Interviewer: A loop phenylalanine stands out in the hydrophobic patch of this site, with several arginines nearby. The target is a macro domain-containing protein from Actinoplanes: MPVDLVDIRAGDLFAQGFPALAHGVTCVGVMDHGFRVRWPAMYDRYRARCRAGMLRLGGLMSWKAPDGLIVYNLVVAQRAGTPPDLTALRSALAAALDDAERREIRSIGLPQFGDWDVVGPVVREVAAGSSVRIVVMRS

The starting minibinder is: SFFNETSKEYIEQIEELVEELKKKGVKVKFSKPLEEMSNKELADAVNELHELLMKVEDEEEKQ

Modelled complex:
Amino acid sequence: MPVDLVDIRAGDLFAQGFPALAHGVTCVGVMDHGFRVRWPAMYDRYRARCRAGMLRLGGLMSWKAPDGLIVYNLVVAQRAGTPPDLTALRSALAAALDDAERREIRSIGLPQFGDWDVVGPVVREVAAGSSVRIVVMRS
Amino acid sequence: SFFNETSKEYIEQIEELVEELKKKGVKVKFSKPLEEMSNKELADAVNELHELLMKVEDEEEKQ
Repeated sequence: MPVDLVDIRAGDLFAQGFPALAHGVTCVGVMDHGFRVRWPAMYDRYRARCRAGMLRLGGLMSWKAPDGLIVYNLVVAQRAGTPPDLTALRSALAAALDDAERREIRSIGLPQFGDWDVVGPVVREVAAGSSVRIVVMRS
Repeated sequence: SFFNETSKEYIEQIEELVEELKKKGVKVKFSKPLEEMSNKELADAVNELHELLMKVEDEEEKQ
């Protein structure tokens, strides 16, 4: 079995043809530009769930785009401008990998975020427990 | 990315939030030009405007 299913690549996350993407979001409705402008319906649902108190640290909101792409919204911070909560990241990413396995998704694209010297090892740790390949895109 | 501090990204999101709030009848004022704000000030503004927009949207749902 692969020991390390994390690959780091340069390029545009959205141009790679991944069957699924994952990215970090906050509890307060802050989502990165690239995701919110591409999928306004996902962004609207995400914000509604934030208002309802349904998205807490460590939570996951999966969303299916019209073309079949799955987007995993990983709840990893309370607010913008703070580092990702690593315990939350472990939980949210594990849930995303479990969902990807159930959907028979073989790979997930993920942007580098936060201090990657800190975040990257956590991503590798969680990925080691899954057959799903994570491809990390550096810009 | 809101984890990767760039002032341009924060300013863009602030402008989007201001426009959404304006559509809902809420006027937003800043104490200084956004271009003069630190990344911390910009991040704080993003968080505060998101909280305000969510409050406004919640009030709309209750009506």

Designer: Its N-terminal loop covers that patch, while two helices meet the arginines. All structures and binding effects here come from computation, not measurement. Each trial mutates the parent, meaning the best binder so far.

Interviewer: The first trial is F3→M/N4→T/E12→Y. Binder F3 nestles among target residues including V76, P84 and F113, N4 hydrogen-bonds to the target's G114 backbone, and E12 grazes its H33. Is an improvement predicted?

Designer: No, a step backward. No reliable pose emerges, so contacts cannot explain the loss.

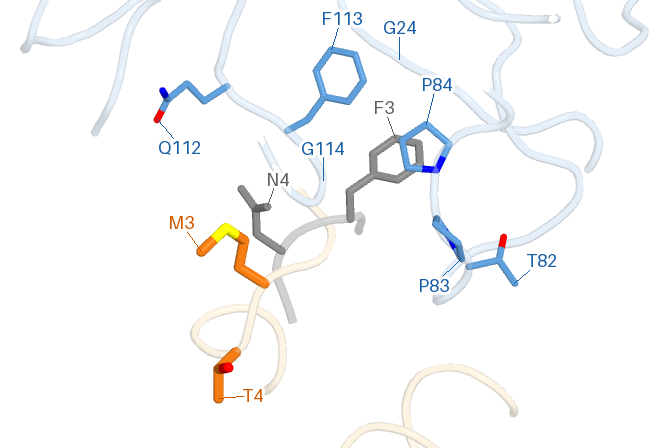
F3→M/N4→T overlaid on the parent's pose near target P84, F113 and G114, with old side chains gray, new ones orange and target residues blue. Only one of the repeated predictions is pictured each time, with dashes for its possible hydrogen bonds; the discussion ignores those that don't recur across predictions.

Interviewer: How would predicted binding shift with N47→G/M54→Q? N47 rests on target R79 and A80, bonding to the latter's backbone, and M54 on target V28, C50 and R51.

Designer: It would likely weaken. The pose is uncertain, though glycine has no side chain to make asparagine's contacts.

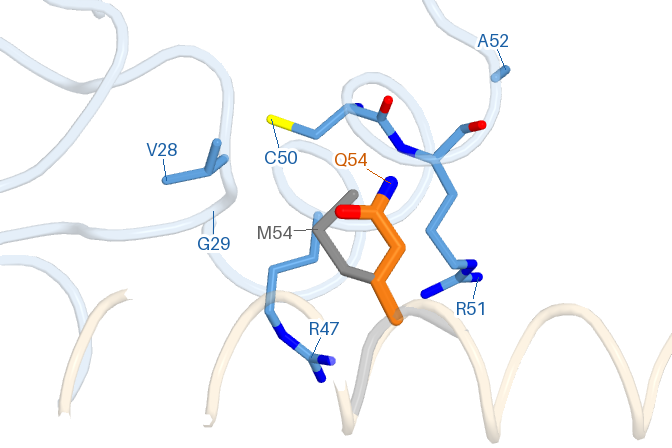
M54→Q overlaid on the parent's pose beside target V28, C50 and R51.

Interviewer: N47→E/E61→S changes that asparagine and a glutamate paired with target R51. Is it predicted to give tighter binding, and so be worth synthesizing?

Designer: No, it is predicted to bind worse. Losing the salt bridge may contribute, but there is no dependable pose to check.

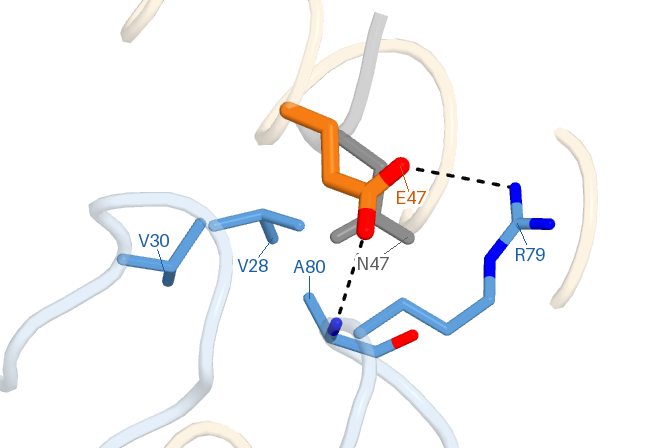
N47→E near target R79 and A80.

Interviewer: Categorise S1→G/Q13→Y/N47→D. Besides the asparagine, it replaces S1, hydrogen-bonded to target D32, and Q13, lying against target R36.

Designer: Predicted to reduce affinity. Its placement is unresolved, and no single mutation can be blamed.

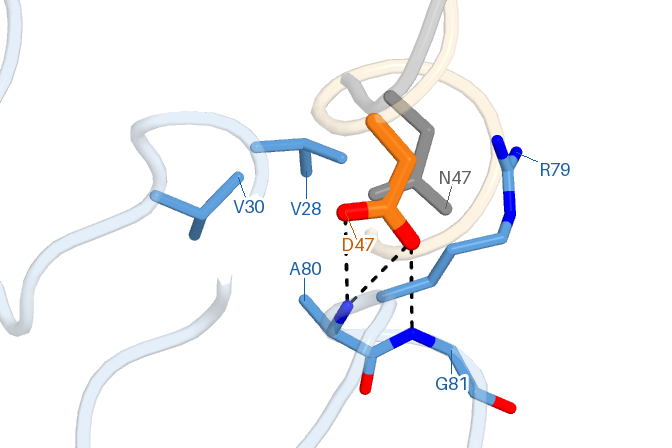
N47→D near target R79, A80 and G81.

Interviewer: Does Q13→Y/D58→A improve on the parent, still the starting design? Q13 meets target R36, and D58 brushes target R51.

Designer: Yes, a large predicted improvement, and it becomes the parent. Y13 lies against target G29, V30 and R47 and hydrogen-bonds to the V28 and G29 backbones. The binder shifts, pairing its E16 and E20 with target R47. Tyrosine plausibly helps by combining a broad ring with a hydroxyl for exposed backbone, though it is not tested alone.

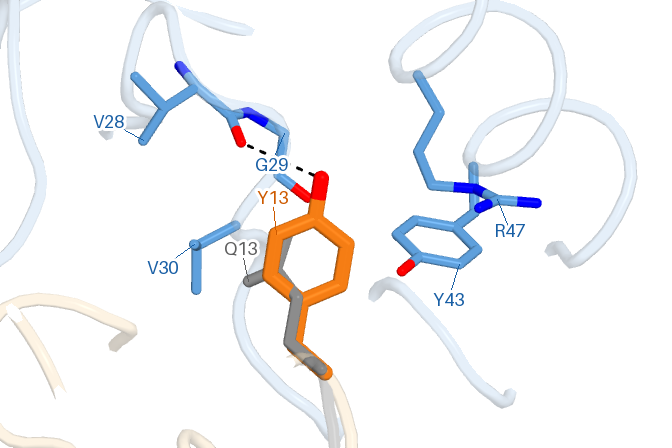
Q13→Y near target V28, G29, V30 and R47, with the old binder overlaid on the new pose.

Interviewer: What would E12→D/E20→D/N47→D do to binding? E12 pairs with target R36, E20 with target R47 and R51, and N47 still holds target A80.

Designer: It is expected to weaken greatly. No trustworthy pose results; perhaps the shorter acids cannot reach their arginines.

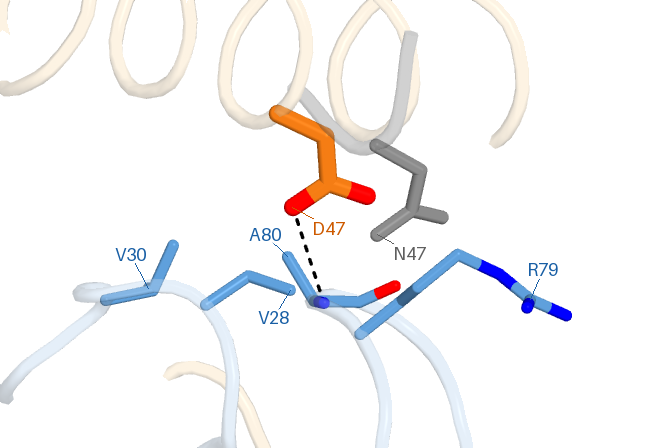
N47→D beside target V30, R79 and A80.

Interviewer: Is S1→E/N4→H/A43→M worth making? S1 touches target D32 and F113, N4 skims the target's Q112 to G114, and A43 sits on its A80.

Designer: No, its computed binding is weaker. M43 adds target G81, but E1 and H4 find no stable partner, and binder E20 loses target R47 as the pose moves. The extra packing apparently fails to compensate.

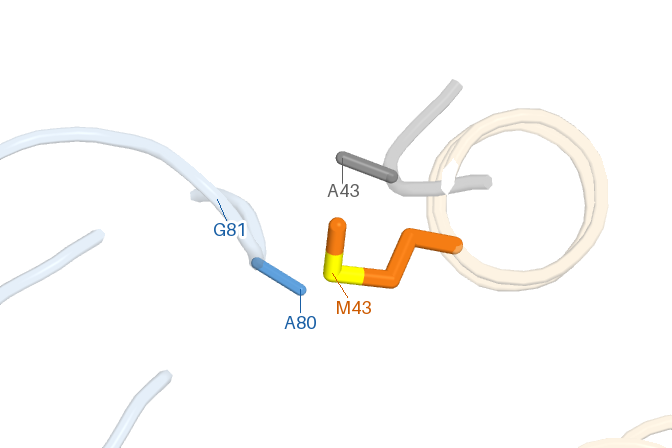
A43→M beside target A80 and G81.

Interviewer: How would you classify F2→I/E48→D/H50→A? F2 lies on target V30 and D32, E48 has no lasting contact, and H50 meets target V28, C50 and R51.

Designer: Affinity-enhancing in the prediction, so all three carry forward. In a shifted pose, I2 adds target V25 and M31, plus a backbone hydrogen bond to G81. D48 pairs with target R79, while A50 makes only glancing contact. Either the loop's fit or the new salt bridge could explain it.

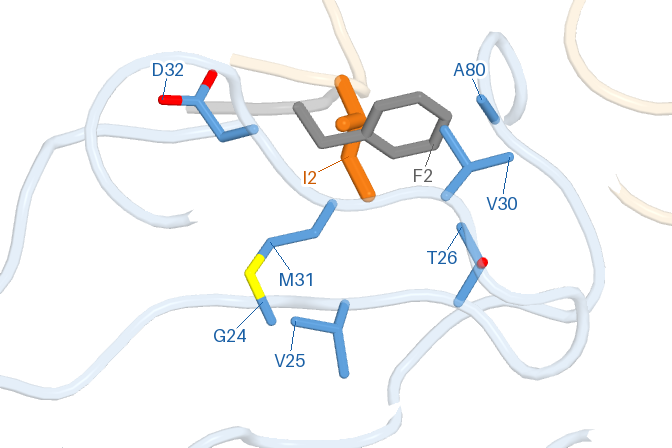
F2→I among target V25, V30, M31 and D32.

Interviewer: Is S7→K/K29→T/M54→L expected to beat the parent? Only M54 steadily touches the target, at V28, C50 and R51.

Designer: Yes, an improvement, and the new parent. L54 keeps those contacts and adds target R47, whose long side chain offers packing surface as well as charge. That may be the reason, although K7 and T29 could act without touching the target.

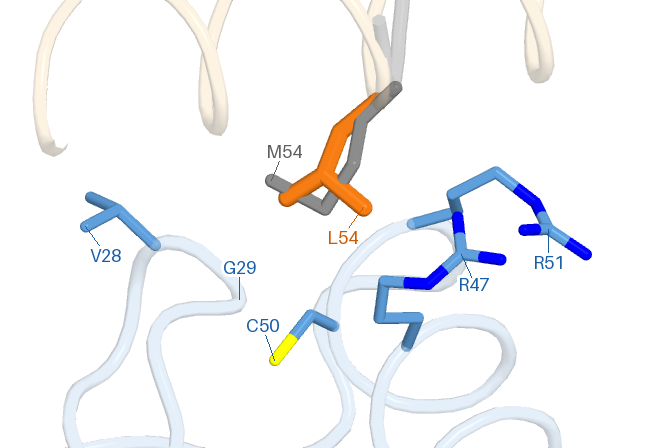
M54→L beside target V28, R47, C50 and R51.

Interviewer: How would modelled binding respond to I2→F/N47→D? I2 sits by target V25 and V30 to D32, and N47 by target R79 and A80.

Designer: It would probably not shift, so the parent stays. F2 takes over the target's V76, P84 and F113 patch, while binder F3 moves toward target V30. D47 keeps the backbone bond and pairs with target R79. The two loop side chains roughly trade places, which may even out.

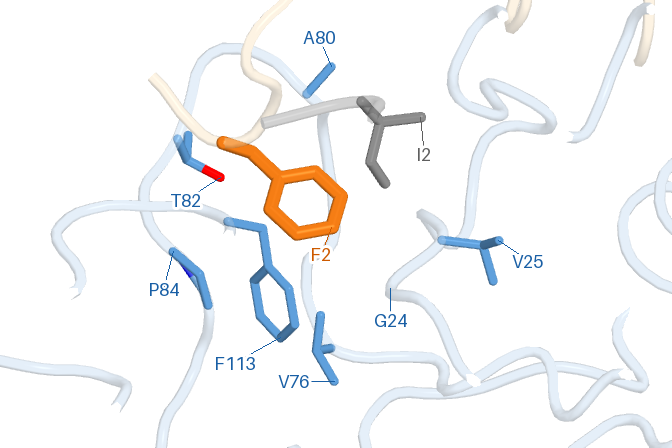
I2→F near target V76, P84 and F113, with the old binder overlaid on the new pose.

Interviewer: Does Y13→V/D44→E/D48→E merit synthesis? Y13 now hydrogen-bonds to target Y43 and the G29 and M31 backbones, and both aspartates pair with target R79.

Designer: No, it is predicted to bind far worse. V13 hardly reaches target R36, and neither glutamate holds R79. Both losses may matter; keeping the charge does not guarantee the geometry.

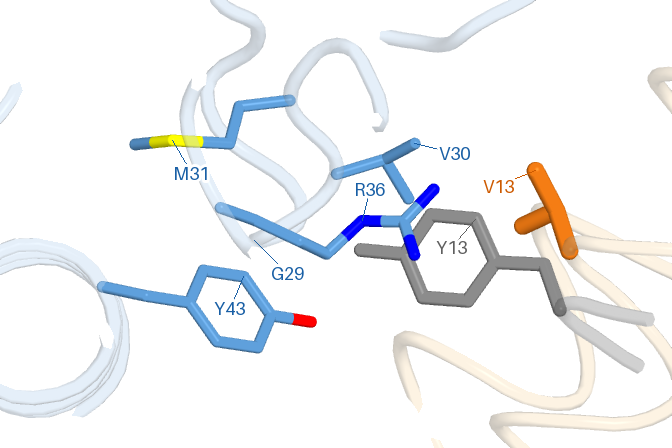
Y13→V near target G29, M31, R36 and Y43.

Interviewer: Categorise I2→F/Y13→Q/D48→E, which replaces the isoleucine on target V30, that same tyrosine, and one partner of target R79.

Designer: Affinity-reducing, as modelled. F2 moves toward target F113, Q13 bonds to target R36, and both salt bridges to R79 disappear. Glutamine seems unable to replace tyrosine's bonds to the target backbone.

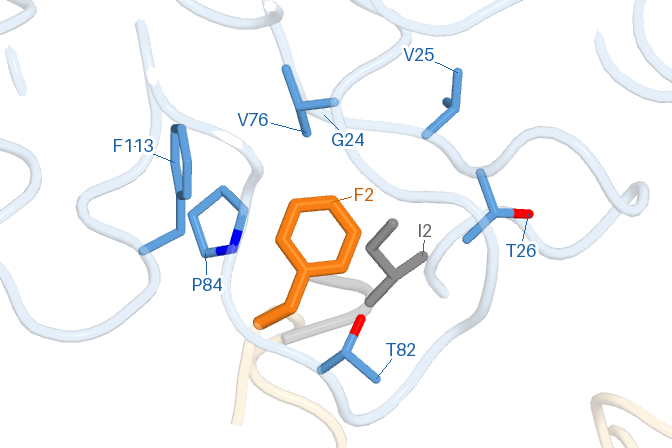
I2→F near target V25, V76 and F113, with the old binder overlaid on the new pose.

Interviewer: Is F3→M/L54→N a predicted improvement? F3 occupies the target's F113 patch, and L54 spans its V28, R47, C50 and R51.

Designer: No, roughly equal, and it is not kept. M3 moves to target V30 through D32 as binder I2 picks up target V76. N54 hydrogen-bonds to target R47 and the V28 backbone. Rearrangement and polar bonds may offset lost packing.

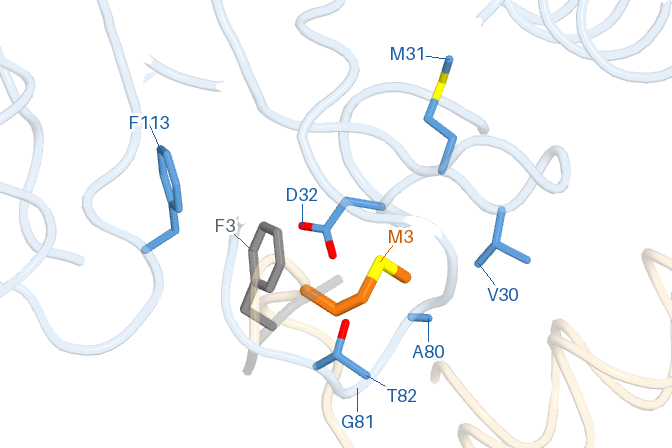
F3→M near target V30, M31, D32 and A80.

Interviewer: Which way would Y13→E/K27→E/L54→M move predicted binding? Y13 holds the target's G29 to M31 loop, K27 has no regular partner, and L54 lies by target V28 and R47.

Designer: It would likely weaken. E13 only grazes target R36, E27 stays unengaged, and M54 misses target R47. Losing the ring and its hydrogen bonds is a plausible cause.

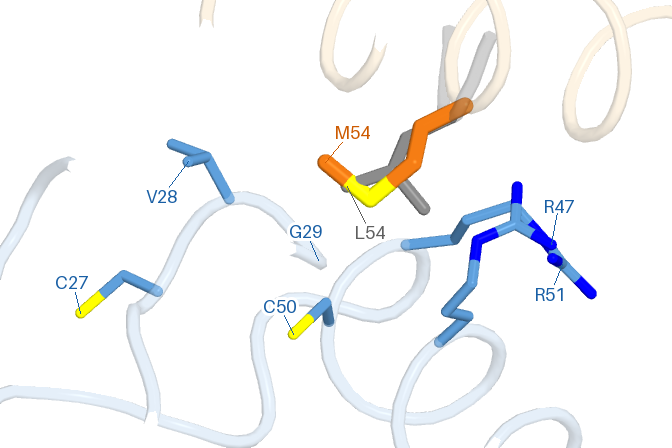
L54→M beside target V28, R47, C50 and R51.

Interviewer: Would E5→R/L54→M/E61→I be worth synthesizing? Alongside that leucine, it changes E5, near the like-charged target D32, and E61, paired with target R51.

Designer: No, it is expected to bind much worse. R5 pairs with target D32 but approaches the positive R36, M54 again misses target R47, and I61 forfeits the salt bridge. These costs may add up.

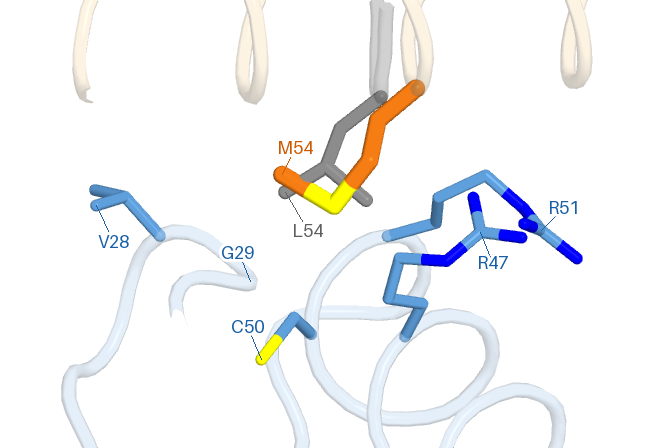
L54→M near target V28, G29, R47 and R51.

Interviewer: Where does E5→M/N39→K fall? E5 remains close to target D32, and N39 makes no consistent contact.

Designer: Predicted to enhance affinity, and it is kept. Neither new side chain settles on the target, while binder I2 gains target G24 and loses D32. An uncharged position 5 may avoid repulsion from both target D32 and R36, though K39 could contribute.

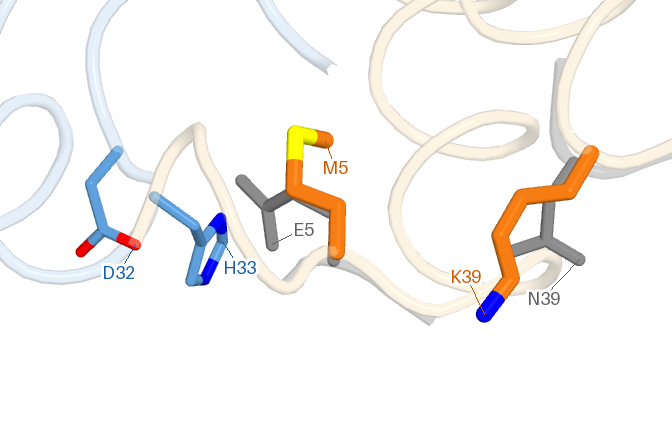
E5→M/N39→K with target D32 and H33.

Interviewer: Which design is best overall?

Designer: That one, predicted to bind far better than the start. It carries F2→I/E5→M/S7→K/Q13→Y/K29→T/N39→K/E48→D/H50→A/M54→L/D58→A.

Its sequence is: SIFNMTKKEYIEYIEELVEELKKKGVKVTFSKPLEEMSKKELADAVNDLAELLLKVEAEEEKQ

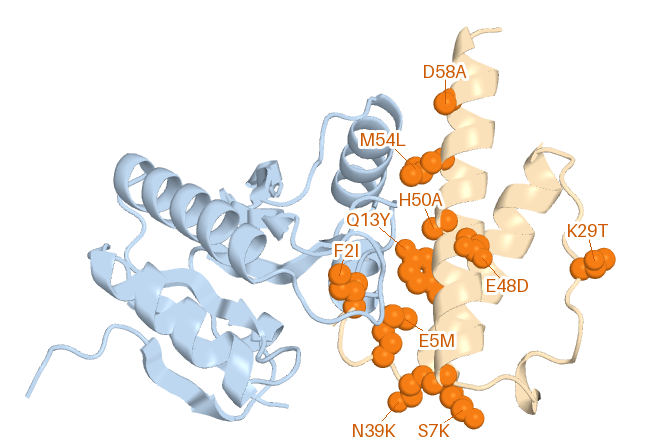
The final complex, with the target pale blue, the binder pale orange and side chains changed from the start as orange spheres.

Interviewer: What does this target want from a binder?

Designer: The predictions favor hydrophobic side chains at binder positions 2 and 3, covering the target's V30 and F113 patches, and tyrosine at 13 to bond with its loop backbone. They favor aspartates at 44 and 48 for target R79, and glutamates at 57 and 61 for target R47 and R51. Binder position 47 suits a side chain that bonds to the target's A80 backbone, and 54 suits leucine, though asparagine, which also reaches target R47, is tolerated in one combination.

They argue against replacing that tyrosine, changing the length of the paired acids, or placing a charge at position 5. Every trial combines mutations, so each preference remains an inference.